# Reshaping a nanobody against a sporulation protein

The target was a sporulation protein from Eubacteriales, possibly a single domain of it: MKKKKWKKPRPRQESLRECLARAAEELELSASTVLDIPELECSPREVLLERHHGVLEYTDERIRVAARDVTVEIRGMDLRLGAMSQGALHIRGQVAAVEFIRS

The starting binder was this nanobody: QVQLVESGGGLVQAGGSLRLSCAASGSLFSVLFIGWYRQAPGKQRELVAAIDKDGEPEYADSVKGRFTISRDNAKNTVYLQMNSLKPGDTAVYYCNLLDDSRGRQKLYWGQGTQVTVSS

Predicted complex (target, then binder):
Amino acid sequence: MKKKKWKKPRPRQESLRECLARAAEELELSASTVLDIPELECSPREVLLERHHGVLEYTDERIRVAARDVTVEIRGMDLRLGAMSQGALHIRGQVAAVEFIRS
Amino acid sequence: QVQLVESGGGLVQAGGSLRLSCAASGSLFSVLFIGWYRQAPGKQRELVAAIDKDGEPEYADSVKGRFTISRDNAKNTVYLQMNSLKPGDTAVYYCNLLDDSRGRQKLYWGQGTQVTVSS
């Protein structure tokens, strides 16, 4: 979800979160990058997970990936790593569920 | 079947150094990544450092500048050089790797090696 749909039309004091997001934008950085927040894009056939902190469990039915403040659990069938790069994982397969589990 | 054996742990004074080794034995086909993790009592296992198939390292913020991951491709061994150790680095250190054997991918873990940093 990349839309800025929750812009509140009011003249008010900016929250700390809003200030950090604007500062990141002025530096041409995403807020997720500045806060090291994991980002996930998924479909029934694949999961792209960015800003991961390592792979904890890995089978063709369940993959658990550490991230900031959570473990991301991907469940399905025939799961396999399609690609890995700095902080990003691309999982392919028959994806049944993706959960964020408090560590 | 692949086995990972960590070594190099022990007791060290704060400010000291240790070098951990993770030796892989058995038939490996295509190692996609290798990582070092640590787990202190009562805490979740956390990534400390990782190195991908292209040799690109990655570090947890808590160890950047103090720890260095490296590998010796000829020996199928990965090292973690730990400098400026702090009591907060006390944990069991584990290595893991993901191997892709003809499209079947499997994650392997070592048994762990204890690192204890005293004040």

Numbering runs sequentially along each chain, with no antibody scheme. The site on the target included a loop and strand from His52 to Tyr58 and a loop from Arg80 to Gly87. Every structure and binding verdict here came from computation, with nothing measured. Each variant was built on the current lead, initially the starting nanobody, and compared with it.

## Variant 1

We begin in CDR1, with Leu32 to Phe and Phe33 to Lys. Both original residues touched the target's Leu81, and Phe33 also met Val55 and Met84.

The predicted consequence for complex formation was a large loss. No reliable pose emerged, perhaps because charged lysine suited this greasy patch poorly.

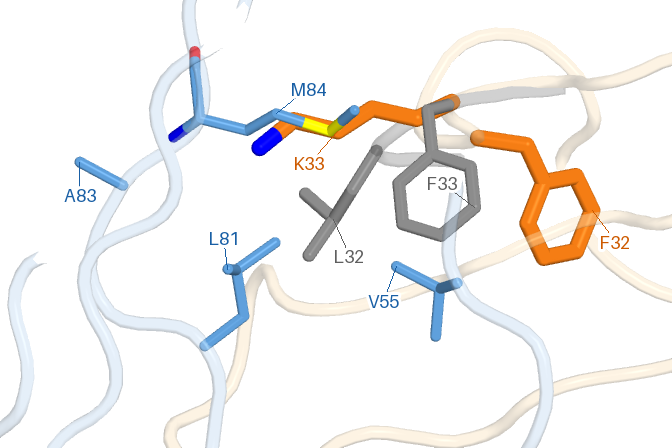
Leu32 to Phe and Phe33 to Lys, overlaid on the earlier pose near target Val55, Leu81 and Met84, with old side chains gray, new ones orange and target residues blue. In every panel, a dashed line is a polar contact in that particular model; only those that persist from model to model count as bonds in the text.

## Variant 2

In CDR3 came Leu98 to Trp and Gly103 to Tyr. Leu98 had rested against the target's Tyr58 and Leu81, while Gly103's backbone hydrogen-bonded to Arg80.

Adding these replacements was expected to make binding much weaker. The nanobody found no convincing placement, and either large ring may have crowded the interface.

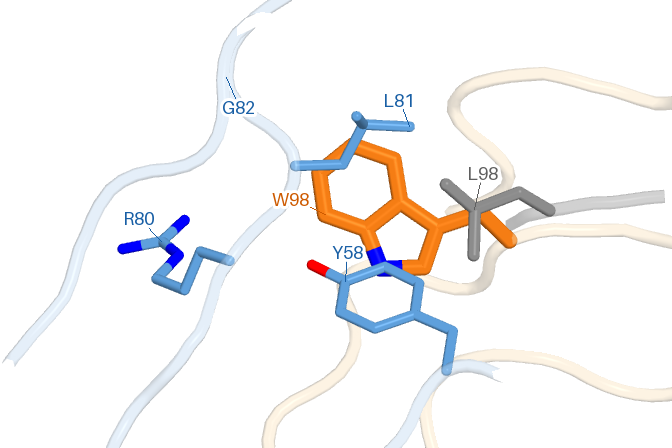
Leu98 to Trp beside target Tyr58, Arg80 and Leu81.

## Variant 3

Next were Glu58 to Tyr in CDR2 and Gln105 to Phe in CDR3. Glu58 had hydrogen-bonded to the target's Gly87 backbone. Gln105 lay against target Tyr58, Arg80 and Leu81, bonding to Tyr58 and the Leu81 backbone.

The pair was predicted to weaken binding sharply. The pose became uncertain, plausibly because the rings could not reproduce those hydrogen bonds.

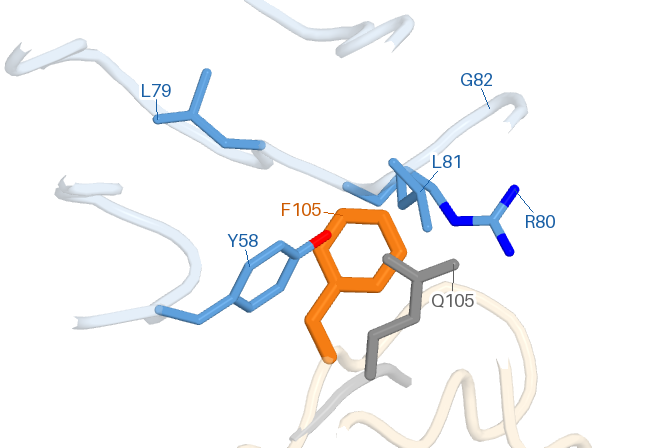
Gln105 to Phe, overlaid on the earlier pose near target Tyr58, Arg80 and Leu81.

## Variant 4

Asp100 to Ala and Leu107 to Ile both lay in CDR3. Asp100 had formed a salt bridge with the target's Arg80, and Leu107 contacted Val55, Glu57 and Tyr58.

The model suggested far lower affinity, with no dependable pose. Alanine cannot form a salt bridge, and isoleucine's earlier branching may have fitted the strand badly.

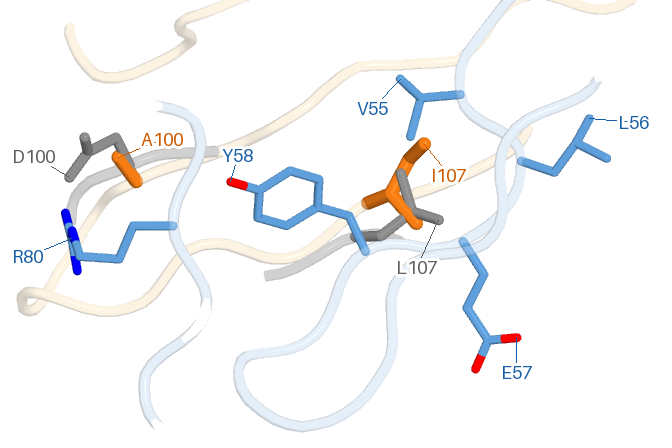
Asp100 to Ala and Leu107 to Ile near target Val55, Glu57, Tyr58 and Arg80.

## Variant 5

Asn96 to Phe, also in CDR3, accompanied Asp100 to Glu. Asn96 had hydrogen-bonded to the target's Val55 backbone, while Asp100 paired with Arg80.

For complex formation, the computed result was a heavy loss. No arrangement was trustworthy. Glutamate kept the charge, so suspicion fell on phenylalanine, whose ring cannot make asparagine's bond.

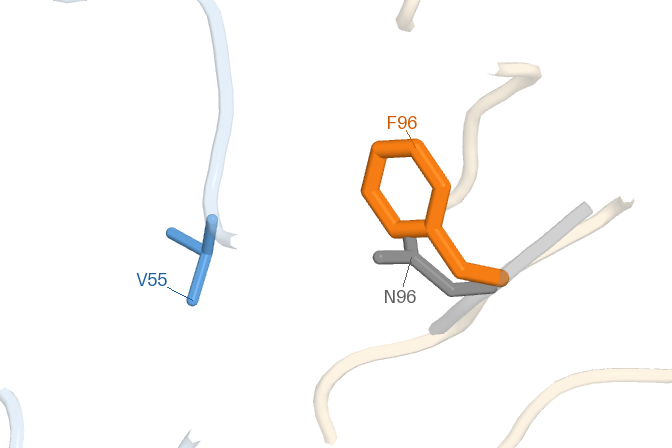
Asn96 to Phe, overlaid on the earlier pose beside target Val55.

## Variant 6

Here Asp52 to Asn in CDR2 joined Asp100 to Glu. Asp52 had only grazed the target's Ser85, and Asp100 held the salt bridge to Arg80.

Adding these was expected to make binding tighter, and this variant became the current lead, carrying both forward. Asn52 hydrogen-bonded to the target's Met84 backbone, Glu100 kept the bridge, and binder Glu56 gained a bond to target Ser85. Unlike aspartate, asparagine can donate hydrogen bonds, which may have helped, though neither replacement was tested alone.

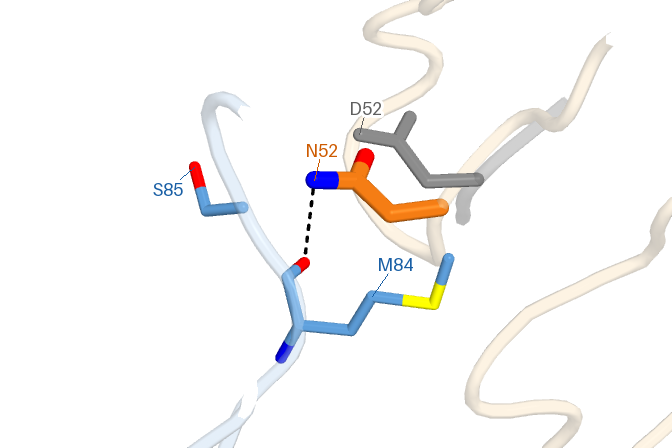
Asp52 to Asn beside target Met84 and Ser85.

## Variant 7

Then came Glu58 to Leu and Gly103 to Asn. Glu58 had bonded to the target's Gly87 backbone, and Gly103 now just brushed Arg80.

These were predicted to weaken binding, so the lead stood. Leu58 merely leaned on target Gly87, although Asn103's backbone bonded to Arg80. Hydrogen bonds from binder Gln44, Leu47 and Glu56 vanished, and binder Asp61 neared the like-charged target Asp36. Losing the glutamate's hold may have shifted the nanobody.

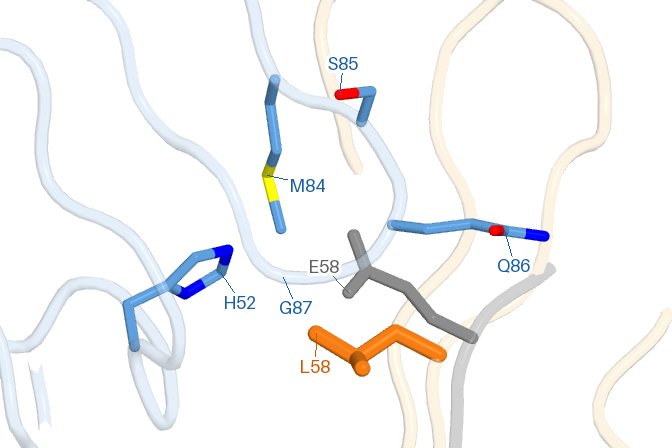
Glu58 to Leu near target Ser85, Gln86 and Gly87.

## Variant 8

Phe33 to Tyr was paired with Leu107 to Ile. Phe33 had touched the target's Val55, Leu81 and Met84, and Leu107 its Glu57 and Tyr58.

The model put affinity far below the lead's and gave no credible pose. Burying a hydroxyl may have been costly, but Ile107, shared with variant 4, was equally suspect.

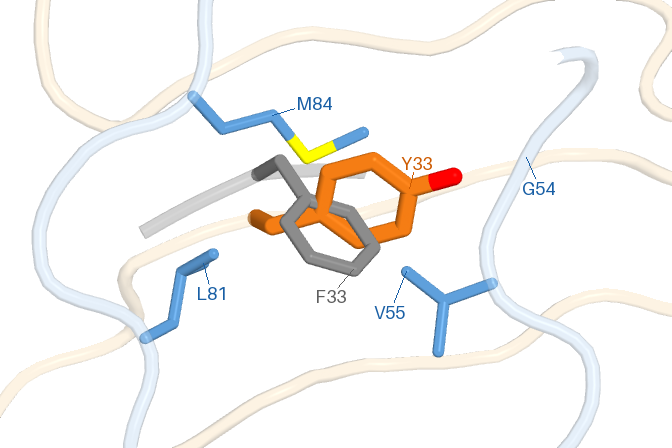
Phe33 to Tyr among target Val55, Leu81 and Met84.

## Variant 9

Now we take Leu98 to Phe and Leu107 to Tyr. Both leucines had contacted the target's Tyr58, with Leu98 also reaching Leu81 and Leu107 reaching Glu57.

The predicted effect on complex formation was a steep loss. Placement was unresolved, perhaps because two rigid rings overfilled the space around target Tyr58.

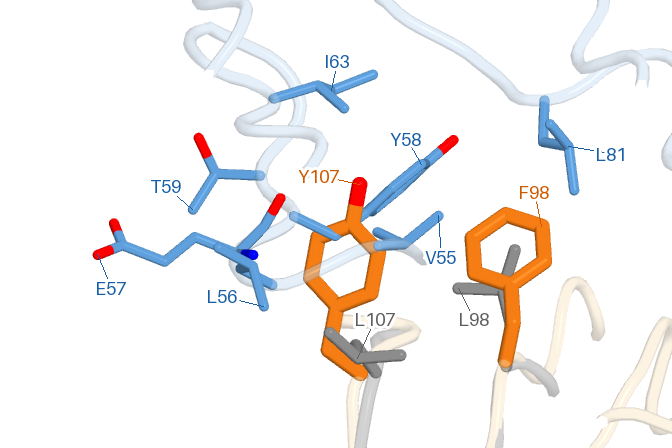
Leu98 to Phe and Leu107 to Tyr, overlaid on the earlier pose near target Glu57, Tyr58 and Leu81.

## Variant 10

Phe33 to Val came with Glu56 to Lys in CDR2. Phe33 had covered the target's Val55, Leu81 and Met84, while Glu56 bonded to Ser85.

Adding them was expected to make binding much weaker. No firm pose formed. Valine probably left the hydrophobic patch underfilled, though the charge reversal could also have mattered.

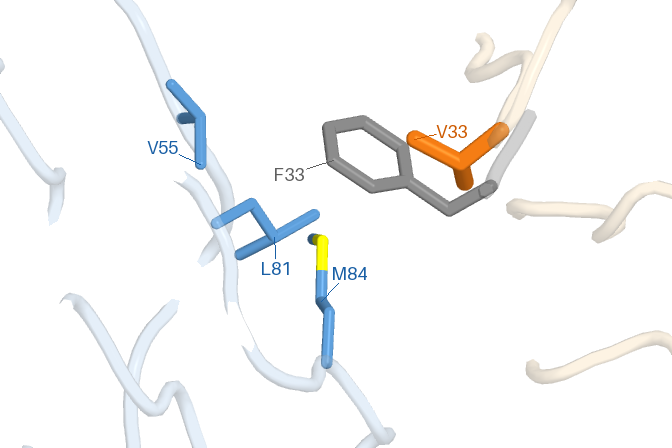
Phe33 to Val near target Val55, Leu81 and Met84.

## Variant 11

Ser30 to Asn and Phe33 to Trp both fell in CDR1. Ser30 had no lasting target contact, and Phe33 sat on the target's Val55, Leu81 and Met84.

The pair was predicted to strengthen binding greatly, and both passed into the current lead. Trp33 pressed against target Val55, Ala83 and Met84 and hydrogen-bonded to the Gly82 backbone. Binder Gln44 and Glu58 gained packing on target Ala66 and Gln86, respectively, while the bonds gained in variant 6 and binder Leu98's contact with target Tyr58 disappeared.

Asn30 stayed uninvolved, so tryptophan, with its broad ring and NH donor, was the likelier cause, although it was never isolated.

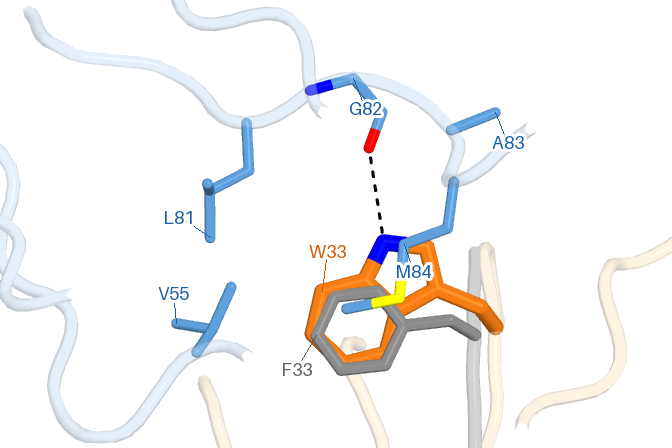
Phe33 to Trp among target Val55, Gly82, Ala83 and Met84.

## Variant 12

Next came Glu58 to Val and Leu98 to Gln. Glu58 now bonded to the backbone of the target's Ser85, Gln86 and Gly87, and Leu98 touched Leu81.

The model indicated much lower affinity, without a settled pose. Valine could not make those bonds, and polar glutamine probably suited the target's leucine poorly.

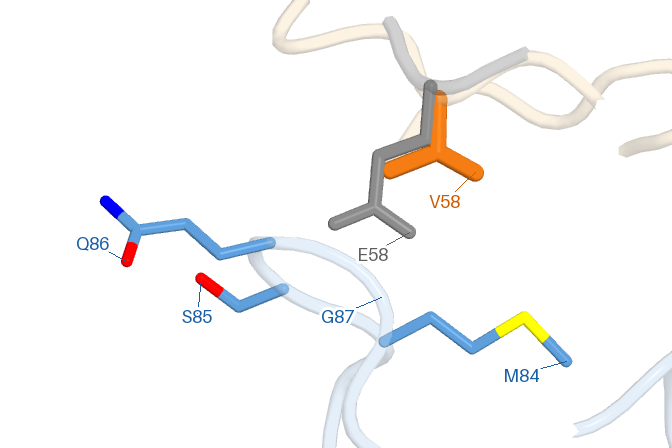
Glu58 to Val, overlaid on the earlier pose near target Ser85, Gln86 and Gly87.

## Variant 13

In CDR2 we have Ala50 to Ser and Asn52 to Gly. Both original residues had only skimmed the target's Met84.

The computed consequence for complex formation was a large loss. Ser50 grazed target Gln86, and Gly52 made no stable contact. Binder Gln105 gained a bond to target Tyr58, but Trp33 lost its hold on target Val55, Gly82 and Ala83. The original pair may have supported the tryptophan's position.

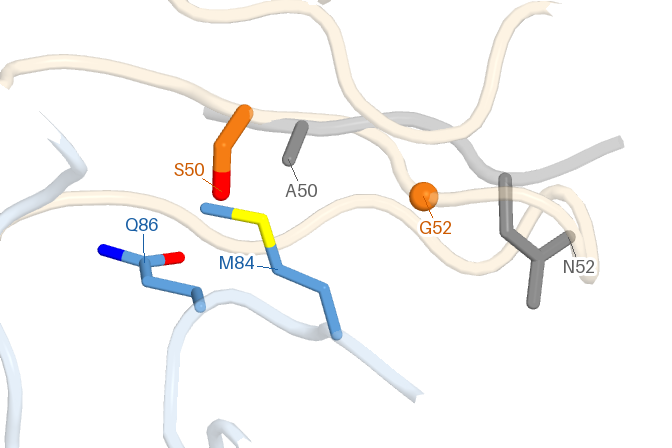
Ala50 to Ser and Asn52 to Gly near target Met84 and Gln86.

## Variant 14

Pro57 to Leu accompanied Glu58 to Tyr, again in CDR2. Pro57 had no consistent contact, whereas Glu58 bonded along the target's backbone from Ser85 to Gly87.

Adding these was expected to make binding far weaker. Both new residues met target Gln86, Leu57 only faintly, and the backbone bonds were gone. Binder Trp33 again left target Val55, Gly82 and Ala83, touching His52 instead. Renewed contacts from binder Leu98 and Gln105 to target Tyr58 apparently could not compensate.

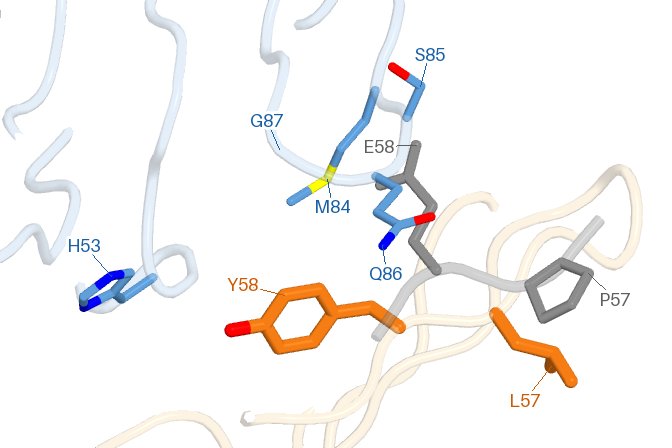
Pro57 to Leu and Glu58 to Tyr near target Ser85, Gln86 and Gly87.

## Variant 15

Back in CDR3 came Leu98 to Ala and Leu107 to Pro. Leu98 had touched the target's Leu81, and Leu107 its Glu57 and Tyr58.

These were predicted to weaken binding severely, leaving no reliable pose. Alanine probably gave up too much packing, and proline may have distorted the binder's backbone.

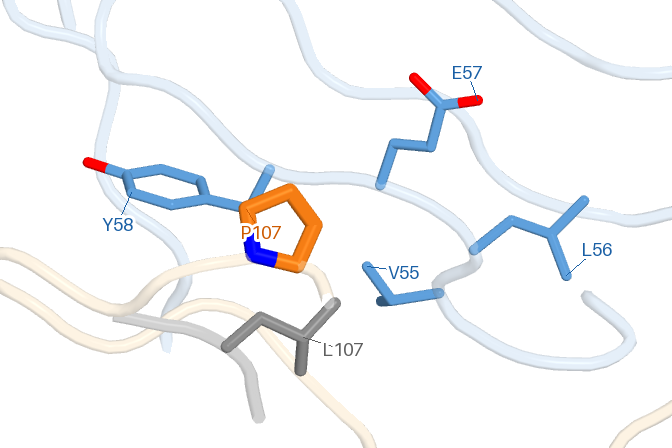
Leu107 to Pro, overlaid on the earlier pose near target Glu57 and Tyr58.

## Variant 16

Leu98 to Phe was combined with Gly103 to Arg. Leu98 had rested on the target's Leu81, while Gly103's backbone bonded to Arg80.

The model suggested affinity far lower than before and offered no convincing placement. The ring may have fitted poorly, or the new arginine may have repelled the target's Arg80.

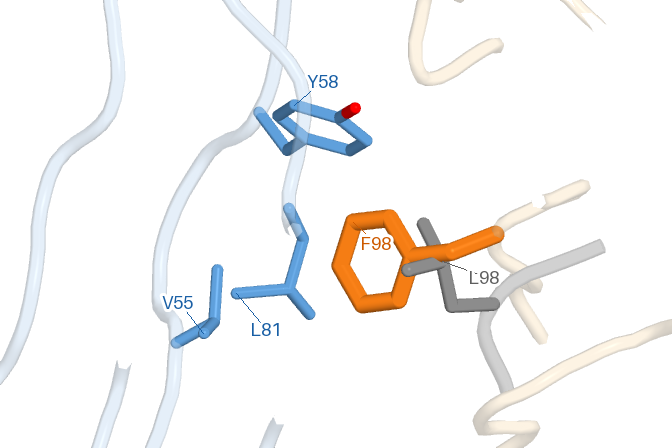
Leu98 to Phe near target Val55, Tyr58 and Leu81.

## What this target wants

The best design overall was variant 11, carrying Ser30 to Asn, Phe33 to Trp, Asp52 to Asn and Asp100 to Glu. Its interface was confidently modelled, and its predicted binding far exceeded the starting nanobody's.

Its sequence was: QVQLVESGGGLVQAGGSLRLSCAASGSLFNVLWIGWYRQAPGKQRELVAAINKDGEPEYADSVKGRFTISRDNAKNTVYLQMNSLKPGDTAVYYCNLLDESRGRQKLYWGQGTQVTVSS

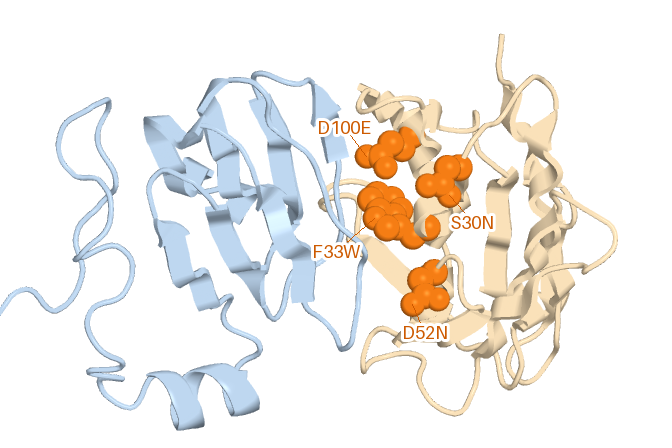
The whole final complex, with the target pale blue, the binder pale orange and side chains differing from the start as orange spheres.

The predictions favored tryptophan at binder position 33, covering the target's hydrophobic patch while bonding to Gly82. They favored glutamate at 58 against the backbone of target Ser85 to Gly87, and polar Asn96 and Gln105 bonding to the backbone at target Val55 and Leu81. Leucine suited binder positions 98 and 107, as every variant altering either fared much worse, and glycine remained the choice at 103.

The framework carried contacts too, though these positions were never varied. Binder Tyr37, Leu47 and Trp109 lined the target from His53 to Leu56, and binder Gln44 reached target Ala66, Val70 and Thr71.

Because replacements came in pairs, individual blame remained an inference. Still, the predictions argued against adding rings in CDR3, trading hydrogen-bonding side chains for greasy ones, putting a small or charged residue at 33, or disturbing Ala50 and Asn52 together.